Side-chain changes in a minibinder against the S23 ribosomal protein

The target was the bacterial S23 ribosomal protein.

Target sequence: MIELKSYRDLTVWQKSMDLVVICYQLTSQFPKTEIYGLSSQIQRAAVSIPANIAEGKGRNHLGDYIRHLSMANGSLKELETHLMIIGRLGYLKEQELKVTLNKCEEIGRMLHSLIEKLSQNKKG

Starting minibinder sequence: GMSDEELVRELQRLADEKYEVVRYISENRDTMTPEEKAAAGQRLNELHDQIAEVLKQAGPGSNEAIIRILKMMKKQVAEFIEELNQ

Here is the predicted structure of the unmutated complex.
């Protein structure tokens, strides 16, 4: 049985779930006809973050765990790029964008720290 | 009932499927044949039903953020169905 409780107790997983909710709320404000694909792109990238964290934690192989955390980080960078684009397009209030990007940065730091720690424990 | 782990996997699958259908519609809206438009509508209807089924299988102890996201996704898919039929 995959250790579901274990990944749910991870702060990074909990914060990434909160980020998904925020992204859905933000994209609900967008004009559908003008940014139709971007809204879906943001939502998909956001969901991929906690999904990869959970999948990696459930693995019995350290390399697989690190790989999934790296995939989560990739999705996070994709999301950040999309958020910067919507900021340049003016679809969000500046404060909402800033708060959301700060949450992305926090999650990014947590992912990097976890990957680094796990990589130091992986001996050849 | 589905566990939270199963719900997260379903959430990702449904989000991916929604993204692909919506992208297809957005890219091809002006060139779709009536048959292609009907097929896209069917994909959206099936997606809506799949989200509803996942929500029904979720137990009372399910993670609230997952449930909230699924409900928001279901509403968006219903809106896409309405738009496609205009």
């Amino acid at each position: 049985m995959i250790e579901l409780k274990s990944y749910r107790d991870l702060t990074v997983w909990q914060k990434s779930m909160d980020l998904v909710v925020i992204c859905y709320q933000l994209t609900s404000q967008f004009p559908k006809t003008e940014i139709y694909g971007l809204s879906s792109q943001i939502q998909r990238a956001a969901v991929s973050i906690p999904a990869n964290i959970a999948e990696g934690k459930g693995r019995n192989h350290l390399g697989d765990y690190i790989r999934h955390l790296s995939m989560a980080n990739g999705s996070l960078k994709e999301l950040e790029t999309h958020l910067m684009i919507i900021g340049r397009l003016g679809y969000l209030k500046e404060q909402e964008l800033k708060v959301t990007l700060n949450k992305c940065e926090e999650i990014g730091r947590m992912l990097h720290s976890l990957i680094e720690k796990l990589s130091q424990n992986k001996k050849g | 009932g589905m566990s939270d782990e199963e719900l997260v996997r379903e959430l990702q699958r449904l989000a991916d499927e929604k993204y692909e259908v919506v992208r297809y519609i957005s890219e091809n809206r002006d060139t779709m044949t009536p048959e292609e438009k009907a097929a896209a509508g069917q994909r959206l209807n099936e997606l809506h039903d799949q989200i509803a089924e996942v929500l029904k299988q979720a137990g009372p102890g399910s993670n609230e953020a997952i449930i909230r996201i699924l409900k928001m996704m279901k509403k968006q898919v219903a809106e896409f169905i309405e738009e496609l039929n205009q």

Nothing was measured; every structure and outcome described here is a computational prediction.

In trial 1, with F80M, predicted binding held about steady. Phe80, in the binder's third helix, had rested against target Tyr36. Methionine kept that contact, added a backbone hydrogen bond there and reached target Ile35. Elsewhere, binder Gln76 also met Ile35, while binder Tyr19 lost target Gln41. Either hydrophobic side chain seemed adequate, and the starting design remained the running best.

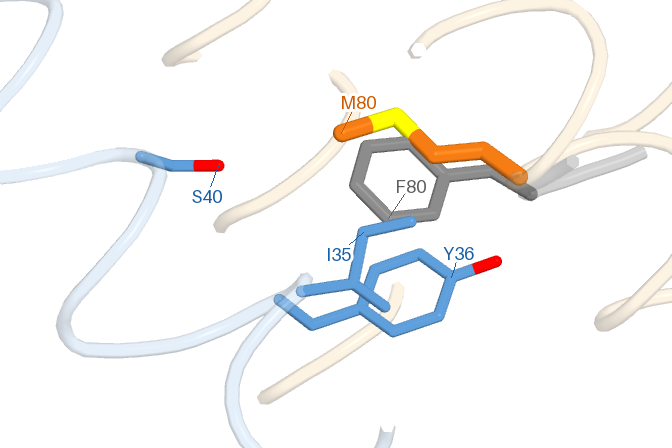
F80M, with the old side chain in gray, the new one in orange, and target Ile35, Tyr36 and Ser40 in blue. In every panel, a dashed line is a polar contact in that particular model; some don't hold up in repeat predictions, and the text doesn't count them.

For trial 2, the Q76R variant was built from the running best, and it was predicted to be the weaker binder. Gln76, in the binder's third helix, had lain against target Tyr24 and hydrogen-bonded to target Gln43. Arginine only grazed the target's Thr27, Ser28, Ser39 and Gln43. The longer, charged side chain probably could not reproduce the amide's fit, and Gln76 stayed.

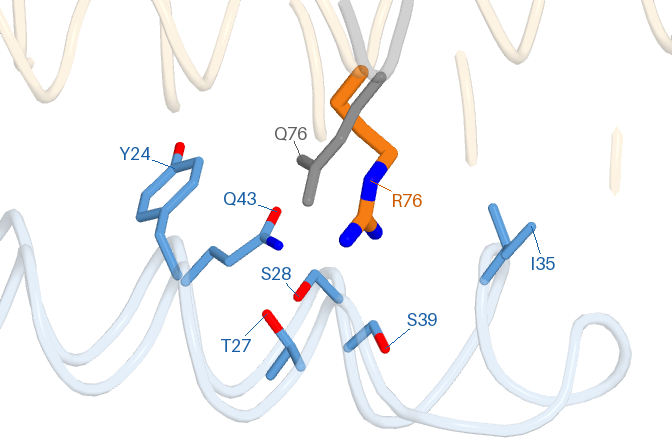
Q76R beside target Tyr24, Thr27, Ser28, Ser39 and Gln43.

In trial 3, variant I66E behaved in the model as a compromised binder. Ile66, in the binder's third helix, had leaned on target Met17. Glutamate touched both Met17 and target Trp13, and binder Asp4 gained target Tyr7. Despite the added contacts, placing a carboxylate against these largely nonpolar side chains likely cost it favorable interactions with water. The change was dropped.

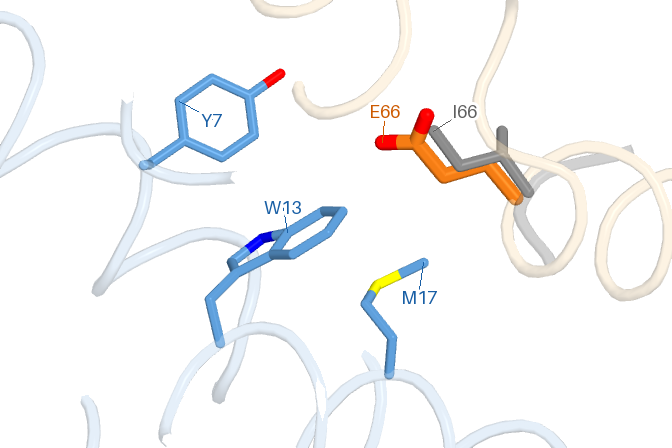
I66E with target Tyr7, Trp13 and Met17.

With Y19H, in trial 4, computed binding stayed about level. Tyr19, in the binder's first helix, had covered target Ser40, Gln41 and Arg44. Histidine hydrogen-bonded to Ser40 and still lay against the other two, so the smaller ring apparently made an even trade. The running best was unchanged.

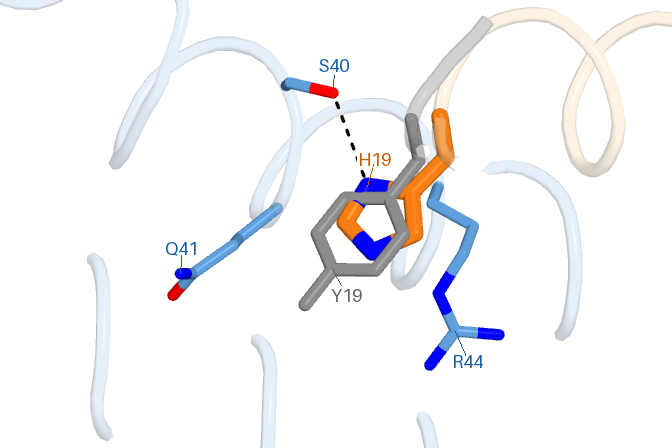
Y19H against target Ser40, Gln41 and Arg44.

Trial 5 built Q12H and Y19F into the running best, giving a stronger predicted binder. In the binder's first helix, Gln12 had touched target Ala51; histidine retained this and also met target Ser48, forming a hydrogen bond. Binder Phe19 kept tyrosine's contacts with target Ser40, Gln41 and Arg44, suggesting that the hydroxyl was dispensable. The new hydrogen bond was a plausible source of the gain, but neither change was tested alone. Both were carried forward.

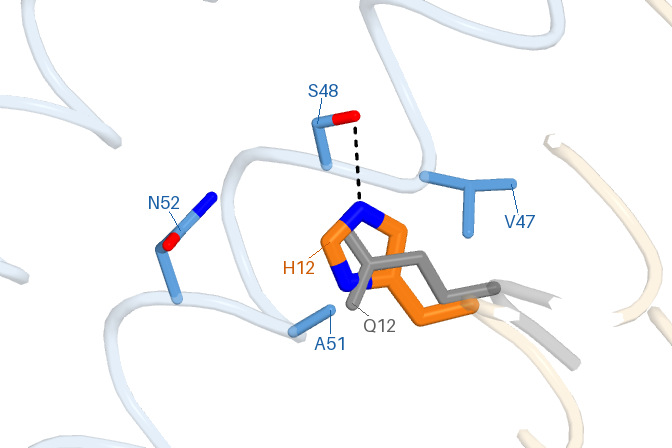
Q12H among target Val47, Ser48, Ala51 and Asn52.

In trial 6, the variant with V8I and H12L was modelled as a severely compromised binder. Val8, in the binder's first helix, had nestled among target Trp13, Ala51 and Ala54, whereas isoleucine met target Met17 instead. Binder Leu12 touched target Val47 and Ala51 but gave up the hydrogen bond to Ser48. Binder Asn63 and Ile66 also lost target Trp13. Crowding at position 8 and lost polarity at position 12 could each have contributed. Neither change was kept.

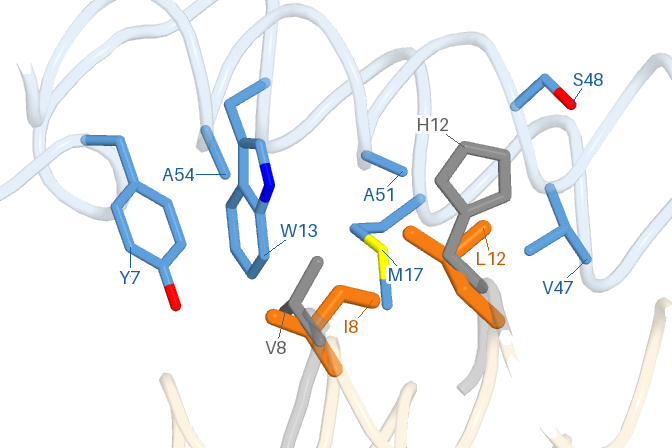
V8I and H12L with target Trp13, Met17, Val47, Ser48, Ala51 and Ala54.

With V22A, in trial 7, predicted binding improved. This position in the binder's first helix touched target Tyr36 both before and after, so the contacts did not explain the gain. Alanine may have left the ring more room, or favored the helix more than the branched valine had. V22A joined the running best.

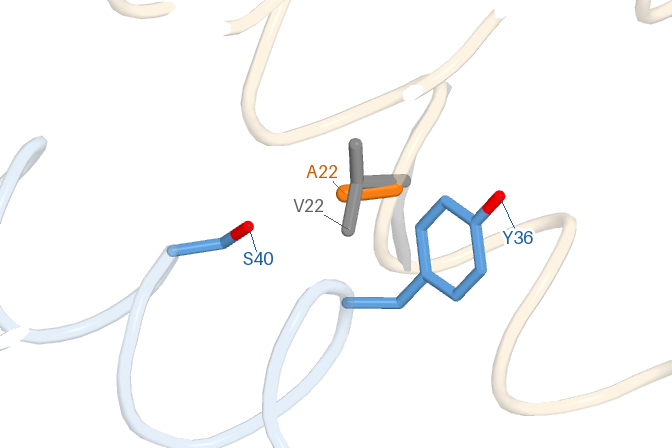
V22A near target Tyr36 and Ser40.

The S26V variant of trial 8, built from that new running best, was predicted to be neither stronger nor weaker. Serine and valine both met target Tyr36 from the binder's first helix, while binder His12 lost its close packing with target Ser48. Extra nonpolar surface here seemed to offer no net benefit, and Ser26 was retained.

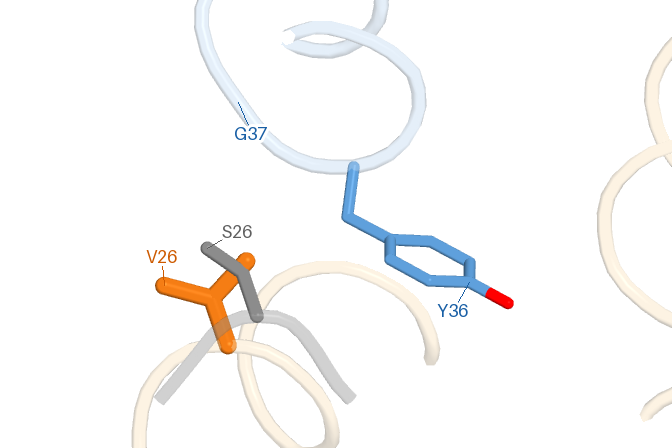
S26V beside target Tyr36 and Gly37.

In trial 9, variant H12R behaved as a poorer binder in the prediction. Arginine kept histidine's contact with target Ala51, but hydrogen-bonded to target Asn52 in place of Ser48. The salt bridge between binder Arg9 and target Glu55 also disappeared. The long side chain probably overshot Ser48, which the compact ring reached well. His12 stayed.

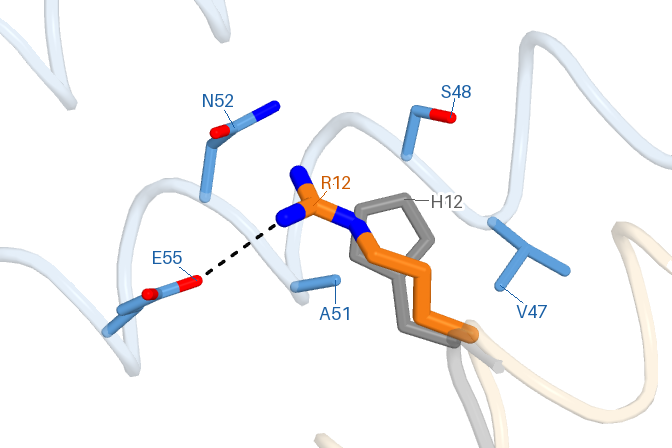
H12R with target Ser48, Ala51, Asn52 and Glu55.

With F19W, in trial 10, modelled binding was essentially unchanged. Tryptophan lay against target Gln41 and Arg44, as phenylalanine had, but no longer against Ser40. Together with the histidine result, this suggested that the site tolerated rings of different sizes without rewarding bulk. The running best kept Phe19.

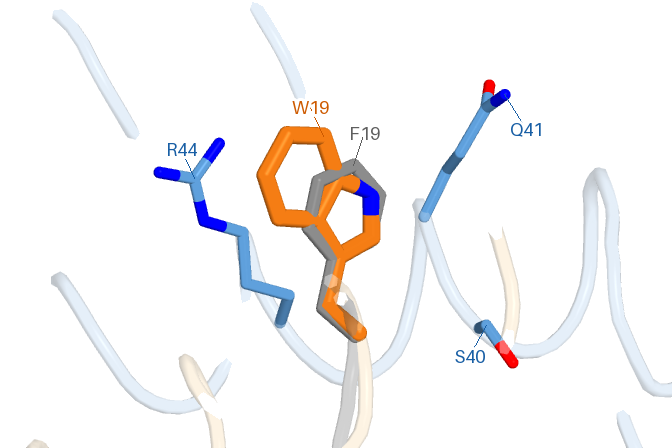
F19W against target Ser40, Gln41 and Arg44.

For trial 11, the A15W variant was made from the running best, and it was by far the weaker predicted binder. Ala15, in the binder's first helix, had sat directly against target Val47. With tryptophan, the binder could not be placed reliably on the target, leaving no new contacts to interpret. Most likely the large ring did not fit where the helix ran so close to the target. The change was discarded.

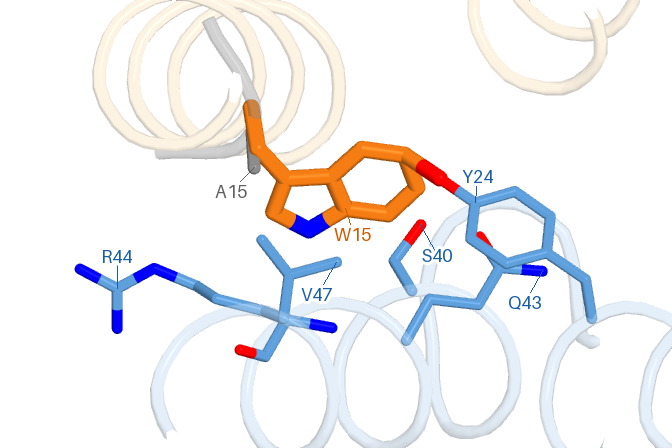
A15W with target Tyr24, Gln43, Arg44 and Val47.

In trial 12, the variant carrying N63E and R68E came out of the prediction as a greatly impaired binder. Asn63, in a binder loop, had only brushed target Trp13, and Arg68, in the third helix, had rested on target Val21. The variant gave no trustworthy arrangement of the complex. Added negative charge beside this nonpolar surface may have been responsible, but the two effects could not be separated. Both changes were dropped.

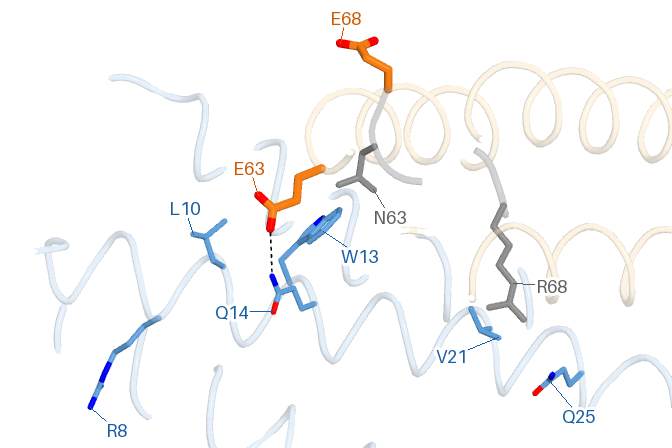
N63E and R68E with target Trp13, Gln14, Val21 and Gln25.

With I25L, in trial 13, expected binding held steady. Both isomers contacted target Tyr36 from the binder's first helix. Elsewhere, binder Gln76 settled against target Gln43, and binder Arg9 lost its salt bridge to target Glu55. The position of the side chain's branch appeared to matter little, and Ile25 remained.

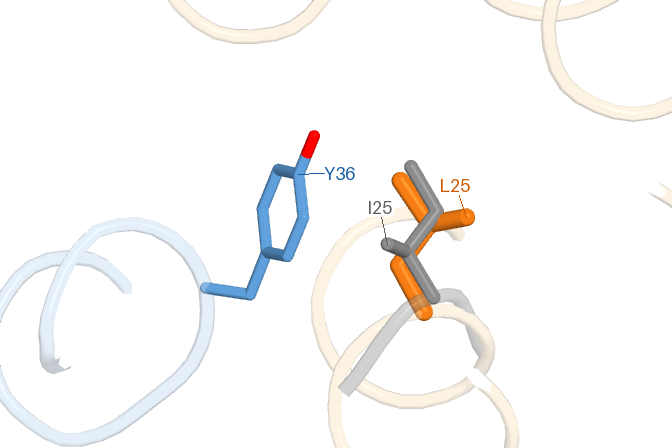
I25L next to target Tyr36.

The M72V variant was built from the running best in trial 14, and was computed to bind more weakly. Methionine and valine both touched target Tyr24 from the binder's third helix, and binder Gln76 gained a contact with that ring. The contacts alone did not account for the loss; flexible methionine perhaps fitted the ring better, or suited the helix better. Met72 was kept.

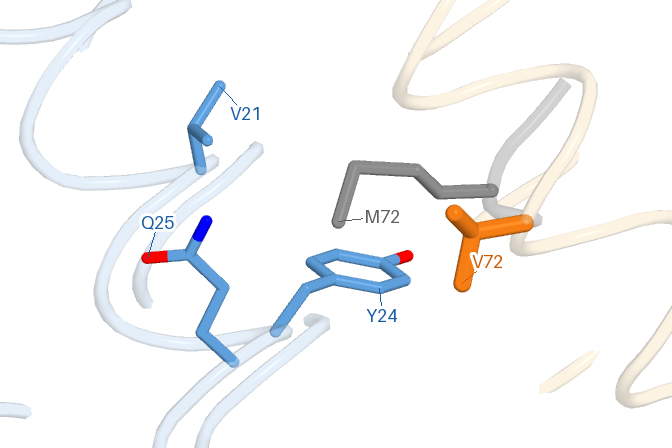
M72V among target Val21, Tyr24 and Gln25.

In trial 15, the variant with L11I and K18V behaved in the model as equivalent to the running best. In the binder's first helix, Ile11 preserved leucine's contact with target Val47, while Val18 lost lysine's hydrogen bond to target Gln43 and found no lasting partner. Binder Asn63 gained a hydrogen bond to target Gln14 and binder Gln76 leaned on Gln43, but binder Ile66 lost target Trp13. Gains and losses may have cancelled. Neither change was adopted.

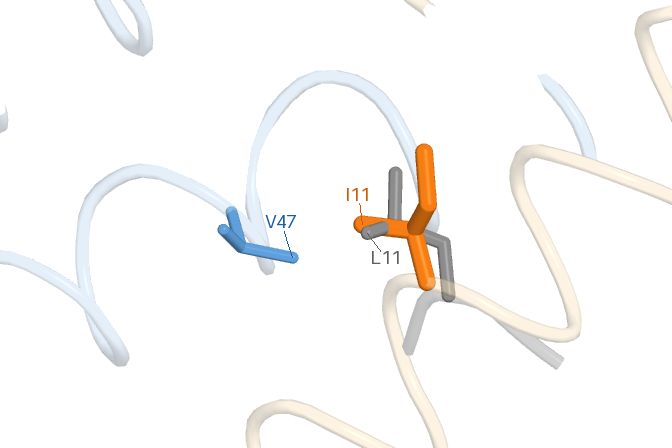
L11I beside target Val47.

With D4Y, in trial 16, predicted binding weakened. Asp4, early in the binder's first helix, had no consistent partner in the running best, although it had formed a salt bridge with target Arg8 in the starting design. Tyrosine lay against target Arg8 and Trp13. A negative charge near that arginine was possibly worth more than the ring's contacts, and Asp4 stayed.

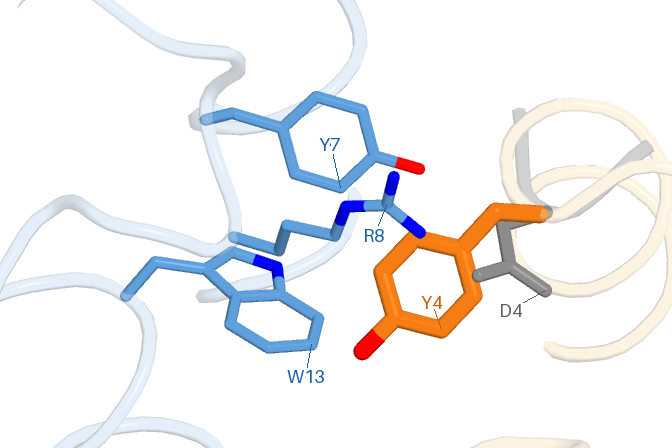
D4Y with target Tyr7, Arg8 and Trp13.

For trial 17, the A15S variant was built from the running best, and it was the stronger binder by prediction. Serine touched target Val47 as alanine had, and binder His12 lost its packing against target Ser48, so the contacts left the gain unexplained. Serine was presumably small enough for a space that had excluded tryptophan, but no hydrogen bond from it to the target appeared. A15S was carried forward.

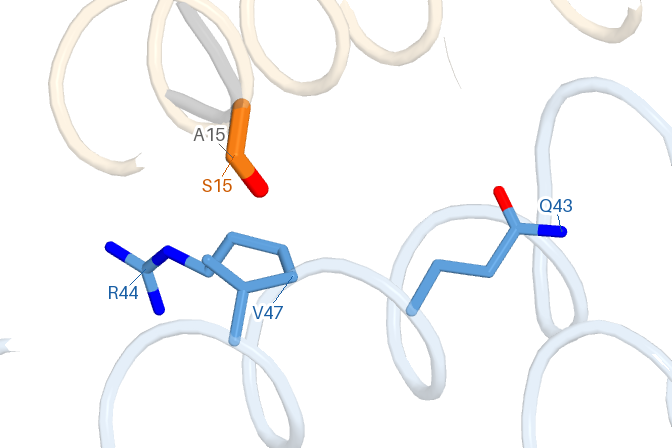
A15S near target Gln43, Arg44 and Val47.

The best design overall came from trial 17 and combined Q12H, A15S, Y19F and V22A. It was predicted to bind far better than the starting design, and its interface was modelled with confidence.

Final sequence: GMSDEELVRELHRLSDEKFEVARYISENRDTMTPEEKAAAGQRLNELHDQIAEVLKQAGPGSNEAIIRILKMMKKQVAEFIEELNQ

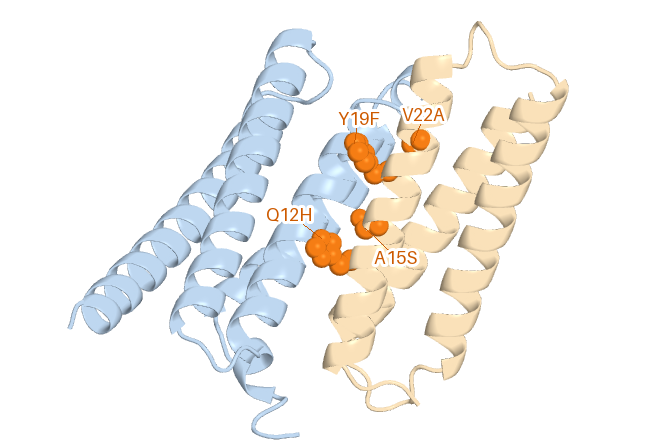
The whole final complex, with the target in pale blue, the binder in pale orange and the side chains changed from the start as orange spheres.

Along the binder's first helix, the predictions favored Asp4 near target Arg8, Val8 against target Tyr7 and Ala51, and an aliphatic residue at position 11 on target Val47. They favored histidine at 12, hydrogen-bonded to target Ser48, and a ring at 19 over target Gln41 and Arg44, although His12 and Phe19 had arrived together. Small side chains did best at 15 and 22, with serine facing target Val47 and alanine facing target Tyr36. In the final model, binder Ile25 and Ser26 also flanked Tyr36, Lys18 hydrogen-bonded to target Gln43, and the untested Asp16 formed a salt bridge with target Arg44.

Along the third helix, the predictions favored nonpolar side chains: Ile66 on target Trp13 and Met17, Met72 on target Val21 and Tyr24, and phenylalanine or methionine at 80 by target Ile35 and Tyr36. Binder Ala65 and Ile69, never varied, extended this face, and Gln76 supplied a hydrogen bond to target Gln43. The predictions disfavored great bulk at binder position 15, arginine at 12 or 76, glutamate at 66, valine at 72 and tyrosine at 4, as well as V8I paired with H12L and N63E paired with R68E. Overall, they favored side chains matched in size and polarity to the target surface over those that simply touched more of it.